# Shaping an antibody against a BON domain protein

The target is a BON domain-containing protein from Rhizobiaceae, possibly a single domain of it. The binding site spans a helix face, neighbouring strands and loops.

Target sequence: MLFPVLSNGVLTPDLGSTEATIACVLAYTYGLEECRIDVSVRDDHVLLSGTAPSCEAIEMAIGIAADLSPRRVVSDIEIVAPTAA

Starting antibody Fv: VH: EVQLVQSGAEVKKPGESLKISCKGSGYRSTVGYSGWVRQMPGKGLEWMGDINLISGKTYYSEKFKVQVTISADKSISTAYLQWSSLKASDTAMYYCARMVDYTRWSFAYWGQGTLVTVSS VL: DIVMTQTPLSLSVTPGQPASISCRSSQSLLDEDGKNLLHWYLQKPGQSPQLLIYEASNRDEGVPDRFSGSGSGTDFTLKISRVEAEDVGVYYCMQSLTSSETFGQGTKVEIK

Backbone model:
Amino acid sequence: MLFPVLSNGVLTPDLGSTEATIACVLAYTYGLEECRIDVSVRDDHVLLSGTAPSCEAIEMAIGIAADLSPRRVVSDIEIVAPTAA
Amino acid sequence: EVQLVQSGAEVKKPGESLKISCKGSGYRSTVGYSGWVRQMPGKGLEWMGDINLISGKTYYSEKFKVQVTISADKSISTAYLQWSSLKASDTAMYYCARMVDYTRWSFAYWGQGTLVTVSS
Amino acid sequence: DIVMTQTPLSLSVTPGQPASISCRSSQSLLDEDGKNLLHWYLQKPGQSPQLLIYEASNRDEGVPDRFSGSGSGTDFTLKISRVEAEDVGVYYCMQSLTSSETFGQGTKVEIK
């Protein structure tokens, strides 16, 4: 089991646990392999920062984070073109 | 640069339903939050709520959360504000605005406003 | 909800003179990165609101340098170094720190 441990049959959210869950899901999501996304759970929002190769990747990351937290998702992800090759 | 175009002015009677729209265009017009702001005649600005255009999650002001429904269609970069039963007190100007700037968390882009008049 | 209190609510200014508008929040608007999530908007007569200042002190693109913002935490000020006729309108502060954004009451600026 590589993900949050259930407590009493329900995920036990806290700032660190939610942050780790989102980061883990993003890291294992097909289509986000070229992203470098940092996740920070704040009092009123989830901050996504780092880099992604496209707008589509950013949108996918936002959707995932929003599904895993009731907090607003704020994106500060920069688009960085993939290295030629 | 995001541009916001709202649907046209509406004249309605109490009890009628209404759905007004705000269509965004431009680079990254689907990223961020679309907010709705009410301005009653001669009064200040009131934040009503907003919606994440990607996830569809909504956030409402306590004052408005039982009065209106906010929705979006991200495929056309459009947010909506809807009443099931209008009241005369809903007569106001309604602005949409977008928070799309990653380095700042502010309403940088505003629509032209939709005047809604509700009278018997 | 964070309460935003503007003073004065109305301001009558001689052209060419400075103007100052205060905004006070019921709690600190500093985020975890040290940014003040306080913004200033101008609504000119018959127009949509427009962003003037974001994050307390940054002028938006195209905003004249006679506009400046300052303050931190709970107390913020918008200054106009020399008021011009085109500066007439209602100025609003707004906080975006919480998921329930709030505006100040507005400050109407008129030419005396």

Every structure and outcome here reflects a computer prediction of the interface, with nothing measured at the bench. Antibody residues carry H: for heavy or L: for light, target residues have no prefix, and numbering runs sequentially along each chain.

## The central arginine and its surroundings

T to L at position H:30, Y to F at H:102, E to I at L:32 and L to I at L:97: keep or toss? Toss; predicted binding worsens. In the starting design, L:E32 forms a salt bridge with R42 and H:Y102 rests against S75, while H:T30 and L:L97 only graze E59 and D44. The variant cannot be placed reliably, so the lost charge pair is only a possible cause.

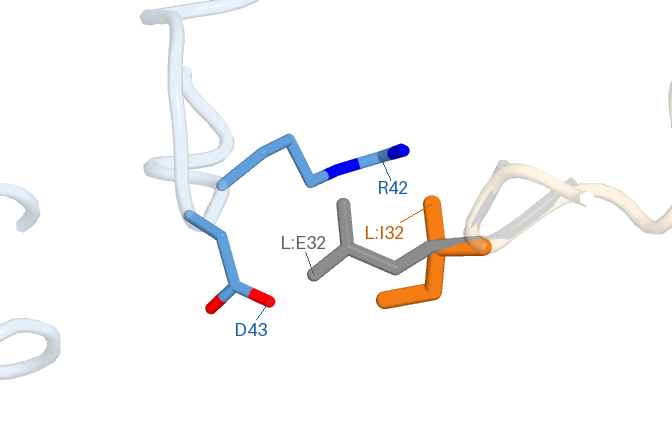
E to I at L:32 near R42 and D43, overlaid on the earlier pose, with the old side chain gray, the new one orange and target residues blue. Each close-up shows one of several predicted models, with close polar atoms joined by dashes; only those that persist from model to model count as bonds in the text.

Do Y to M at position H:33 and E to Y at L:101 make this binder stickier? Yes, it is predicted to be stickier, and it becomes the running best. H:M33 still lies against R72 but loses the tyrosine's hydrogen bond to the V73 backbone, which H:N52 now engages. L:Y101 trades a salt bridge with R72 for packing against it and hydrogen bonds to H45 and R72. An aromatic ring with a hydroxyl plausibly suits this arginine, though neither change is tested alone.

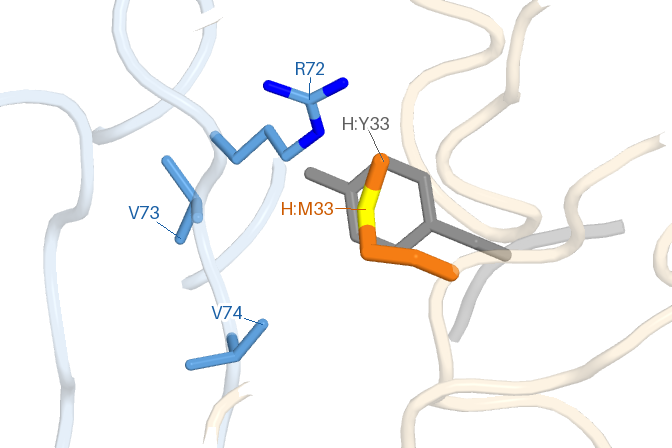
Y to M at H:33, beside R72, V73 and V74.

How does a variant with N to I at position H:52, Y to K at H:59, W to N at H:105 and S to W at L:99 fare against the running best? It is predicted to fare far worse. Beforehand, H:N52 and H:Y59 hydrogen-bond along the backbone from P70 to V73, H:W105 covers H45 and V74, and the L:S99 backbone bonds to D44 and R72. No dependable pose emerges, perhaps because so much polar and packing support is disturbed together.

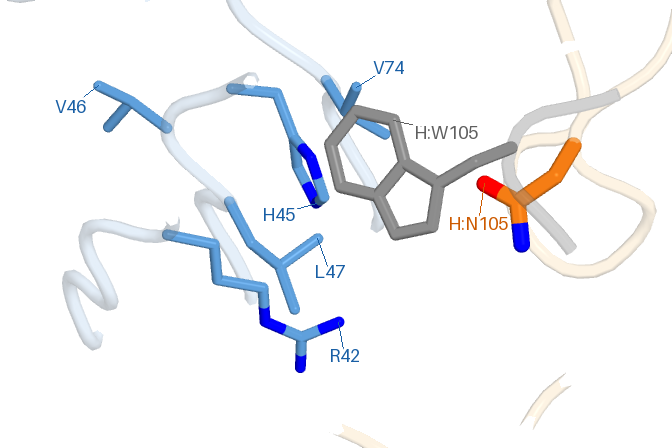
W to N at H:105, with R42, H45, V46, L47 and V74.

Can you tell me if I to Y at position H:54, E to R at L:32, D to Q at L:33 and Y to N at L:101 compromise binding? Yes, modelled binding is badly compromised. The changes affect H:I54's packing against E59 and I62, L:D33's salt bridge with R42 and L:Y101's hold on H45 and R72. Replacing L:E32 might ease repulsion from D43, but the new arrangement is too uncertain to tell.

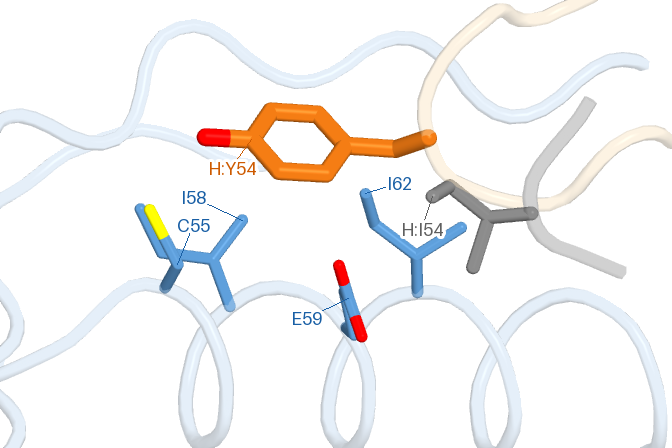
I to Y at H:54, near C55, I58, E59 and I62.

## The strand and the R42 loop

Do M to Y at position H:33, W to L at H:105, S to N at H:106 and L to Y at L:97 cost us any binding? No, predicted binding gains greatly, and this variant becomes the running best. H:Y33 recovers its bond to the V73 backbone, and the smaller H:L105 keeps V74 while releasing H45. H:N106 makes no lasting contact, and L:Y97 brushes D44 where leucine lay against D43.

The pose also shifts: H:T30 settles against E59, and H:Y102 meets I62 and bonds backbone to backbone with S75. The bonds from H:N52 to V73 and from L:Y101 to H45 disappear. Better overall seating may explain the gain, but no single change can claim it.

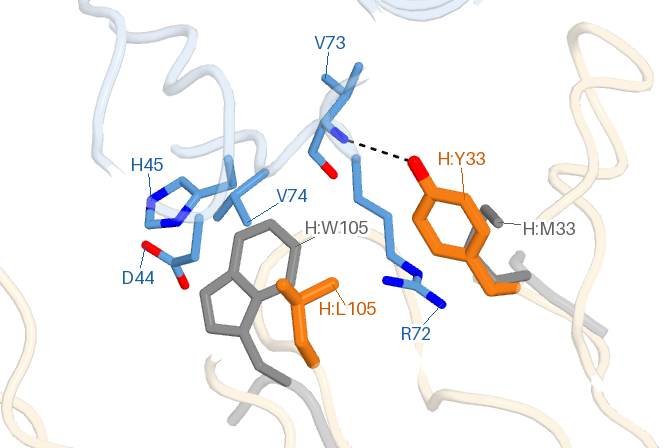
W to L at H:105 and M to Y at H:33 near D44, H45 and R72 to V74, with the old binder overlaid on the new pose.

D to I at position L:33 and Y to W at L:101: keep or toss? Toss; computed binding worsens. Isoleucine hardly reaches R42, where aspartate made a salt bridge. Tryptophan still lies against R72 but lacks tyrosine's hydrogen bond to it. Nonpolar contact alone seems a poor substitute around these arginines.

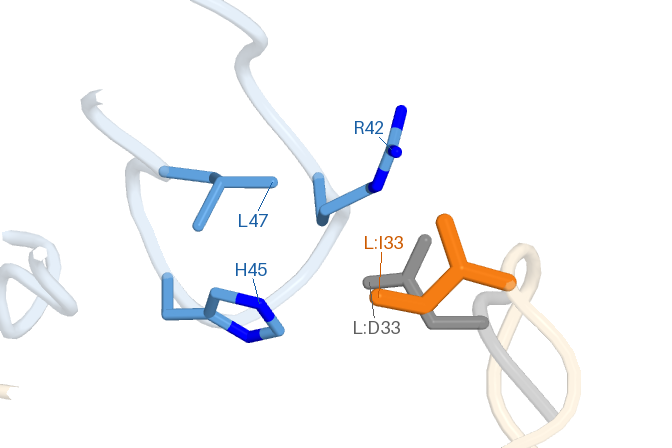
D to I at L:33, beside R42, H45 and L47.

## The helix face and the arginine pocket

Do T to I at position H:30 and Y to E at L:101 make the binder stickier? No, it is predicted to be less sticky. H:I30 spreads across C55, I58 and E59 but gives up threonine's hydrogen bond to E59. L:E101 regains the R72 salt bridge in place of the ring's packing and hydrogen bond. Broader contact and an added charge pair apparently fail to repay those losses.

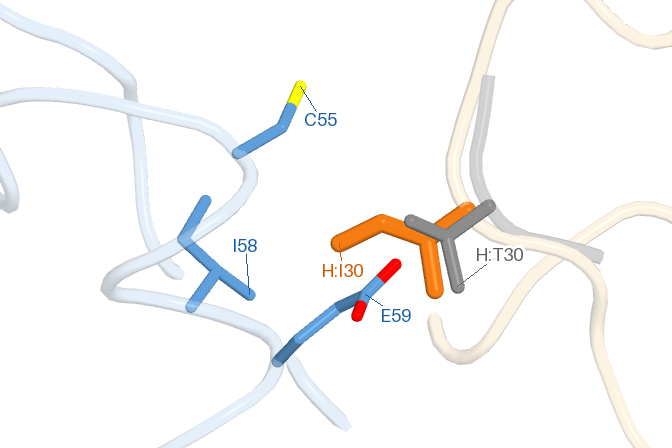
T to I at H:30, with C55, I58 and E59.

How does a variant with Y to M at position H:33 and Y to N at L:101 compare with the running best? It fares far worse in the prediction. Both tyrosines lie against R72, with H:Y33 bonding to the V73 backbone and L:Y101 to R72, and without them no trustworthy pose appears. Methionine was tolerated earlier alongside L:Y101, which suggests that R72 needs at least one of these rings.

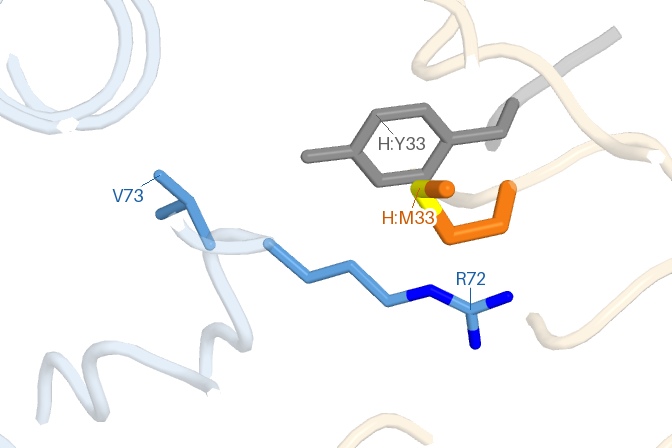
Y to M at H:33, next to R72 and V73.

Is binding compromised by S to F at position H:55, Y to V at H:59, D to W at L:33 and Y to E at L:101? Yes, predicted binding suffers severely. Gone are the side chains that bond to the P70 to R72 backbone (H:Y59), pair with R42 (L:D33) and flank R72 (L:Y101). Phenylalanine may also crowd the helix where H:S55 skims G63, A66 and D67, although the variant's placement is unresolved.

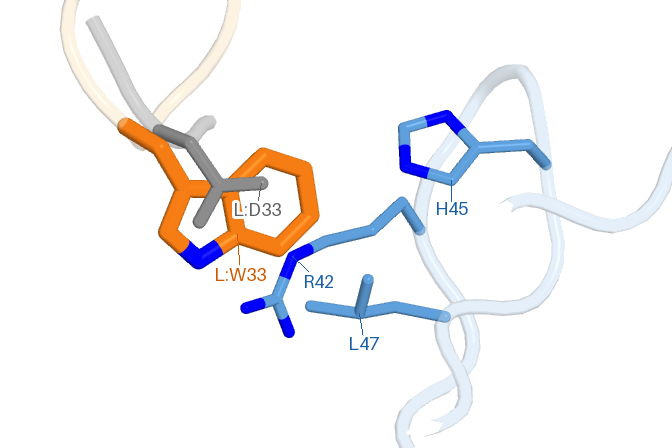
D to W at L:33 near R42, H45 and L47, overlaid on the earlier pose.

Do I to W at position H:54 and Y to E at H:102 cost us anything? Yes, much of the predicted binding is lost. H:W54 keeps E59 but leaves I62, while H:E102 loses both the I62 packing and the S75 backbone bond. H:T30 and H:Y59 also lose packing, and new contacts with D76 and D43 do not compensate. Uncovering hydrophobic I62 is a likely contributor.

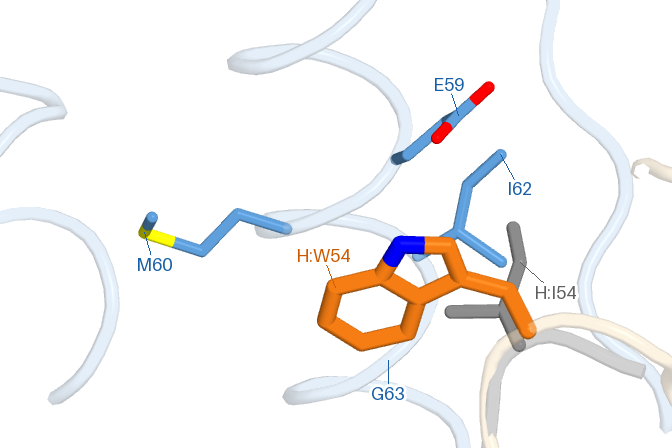
I to W at H:54, with E59, M60, I62 and G63.

S to R at position H:55, Y to F at H:102, S to Y at L:99 and Y to R at L:101: keep or toss? Toss; modelled binding worsens sharply. In the running best, H:S55 skirts the helix, H:Y102 holds I62 and S75, and L:S99 and L:Y101 bond to R72. Arginine at L:101 could repel R72, but without a credible pose that remains a guess.

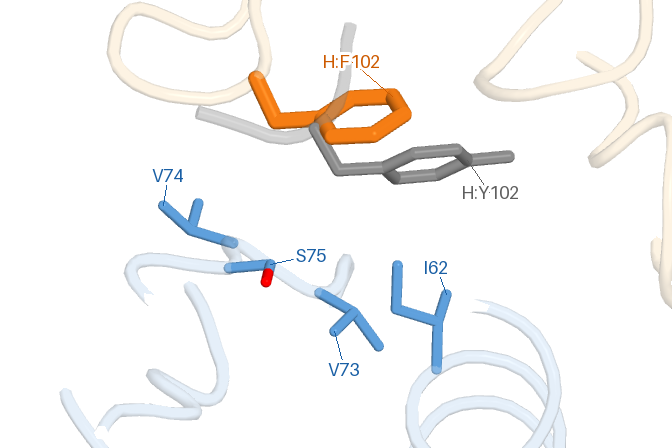
Y to F at H:102 near I62 and V73 to S75, overlaid on the earlier pose.

Do D to W at position H:50 and Y to E at L:101 make the binder stickier? No, it is expected to be far less sticky. The salt bridge to R72 moves from H:50 to L:101, and H:W50 supplies a ring instead. R72 gains backbone partners at L:96 to L:98 but loses its bonds with H:Y59 and L:S99. It seems to matter which side supplies the acid and which the ring.

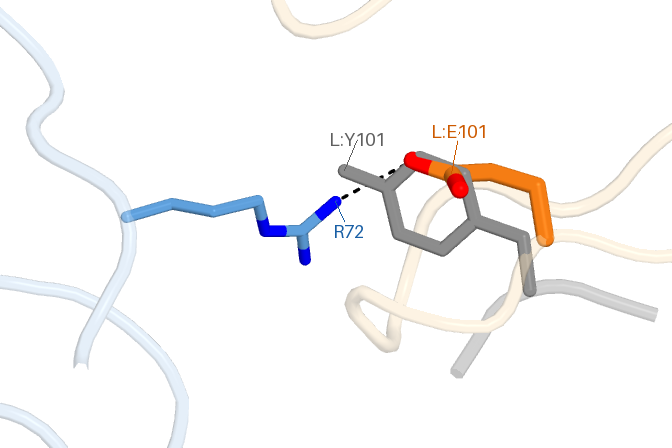
Y to E at L:101, beside R72.

## Across the heavy-chain loops

How does a variant with Y to F at position H:33, K to V at H:57, Y to G at H:102 and T to V at H:103 fare? It is predicted to fare far worse than the running best. H:F33 keeps R72 but has no hydroxyl for V73. H:V57 merely leans on A66, where lysine bonded to the A66 and S69 backbone. H:G102 releases I62 and the S75 bond, while H:V103 moves from the fringe of V74 and S75 onto D76. The pose shifts, plausibly because these anchors are gone.

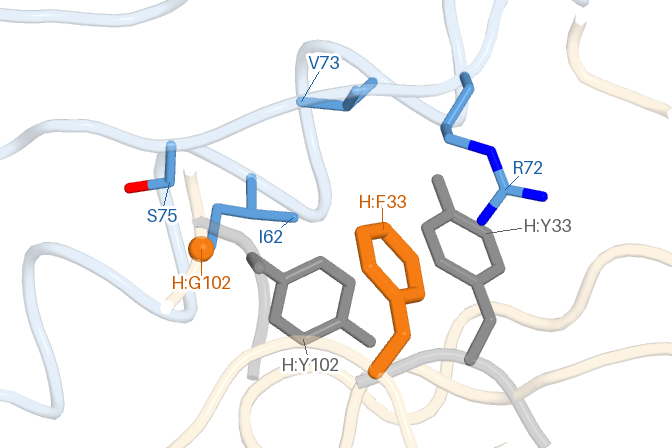
Y to G at H:102 and Y to F at H:33, with I62, R72, V73 and S75.

Can you tell me if T to L at position H:30, D to N at H:50, L to Q at H:105 and S to G at L:96 compromise binding? Yes, computed binding is heavily compromised. The changes remove the hydroxyl for E59, the charge for R72 and the nonpolar cover for V74; L:S96 only grazed D44. Any of these could matter, as no reliable new contacts can be read.

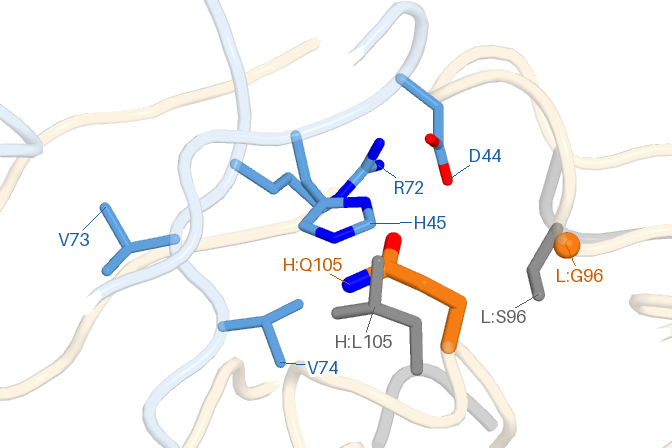
L to Q at H:105 and S to G at L:96 near D44, H45 and R72 to V74, overlaid on the earlier pose.

Do N to D at position H:52, I to V at H:54, Y to L at L:97 and Y to E at L:101 cost us any binding? Yes, the predicted loss is large. H:D52 still skims I62 and A66, H:V54 still meets E59 and I62, and L:L97 swaps a faint D44 contact for a backbone bond to H45. L:E101 again replaces the ring on R72 with a salt bridge, and H:Y59 loses its P70 packing. These modest differences do not explain the size of the drop.

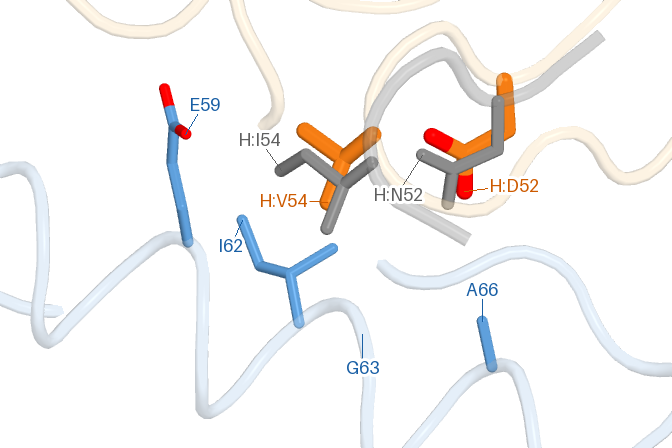
I to V at H:54 and N to D at H:52, with E59, I62, G63 and A66.

## The whole interface

The best design overall is the fifth variant, predicted to bind far better than the start, with a confidently modelled interface. It carries W to L at position H:105, S to N at H:106, L to Y at L:97 and E to Y at L:101, with H:33 back at its original tyrosine.

Final sequence: VH: EVQLVQSGAEVKKPGESLKISCKGSGYRSTVGYSGWVRQMPGKGLEWMGDINLISGKTYYSEKFKVQVTISADKSISTAYLQWSSLKASDTAMYYCARMVDYTRLNFAYWGQGTLVTVSS VL: DIVMTQTPLSLSVTPGQPASISCRSSQSLLDEDGKNLLHWYLQKPGQSPQLLIYEASNRDEGVPDRFSGSGSGTDFTLKISRVEAEDVGVYYCMQSYTSSYTFGQGTKVEIK

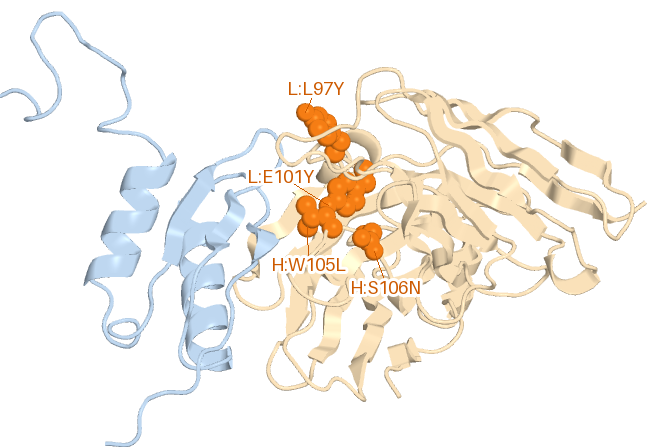
The final complex, with the target pale blue, the binder pale orange and side chains that differ from the start as orange spheres.

The predictions favor surrounding R72 with an aspartate at H:50 and tyrosines at H:33, H:59 and L:101, which combine packing with hydrogen bonds. They favor hydrophobic cover for I62 from H:I54 and H:Y102, and for V74 from H:L105. The rim prefers polar partners: H:T30 and framework H:K74 for E59, H:K57 for the backbone at A66 and S69, and an acid at L:33 for R42.

Because every variant combines changes, these preferences are inferences. They argue against replacing L:Y101, even with a salt-bridging acid, against large rings at H:50, H:54 or H:55, and against trading hydrogen bonds or the R42 charge pair for nonpolar bulk.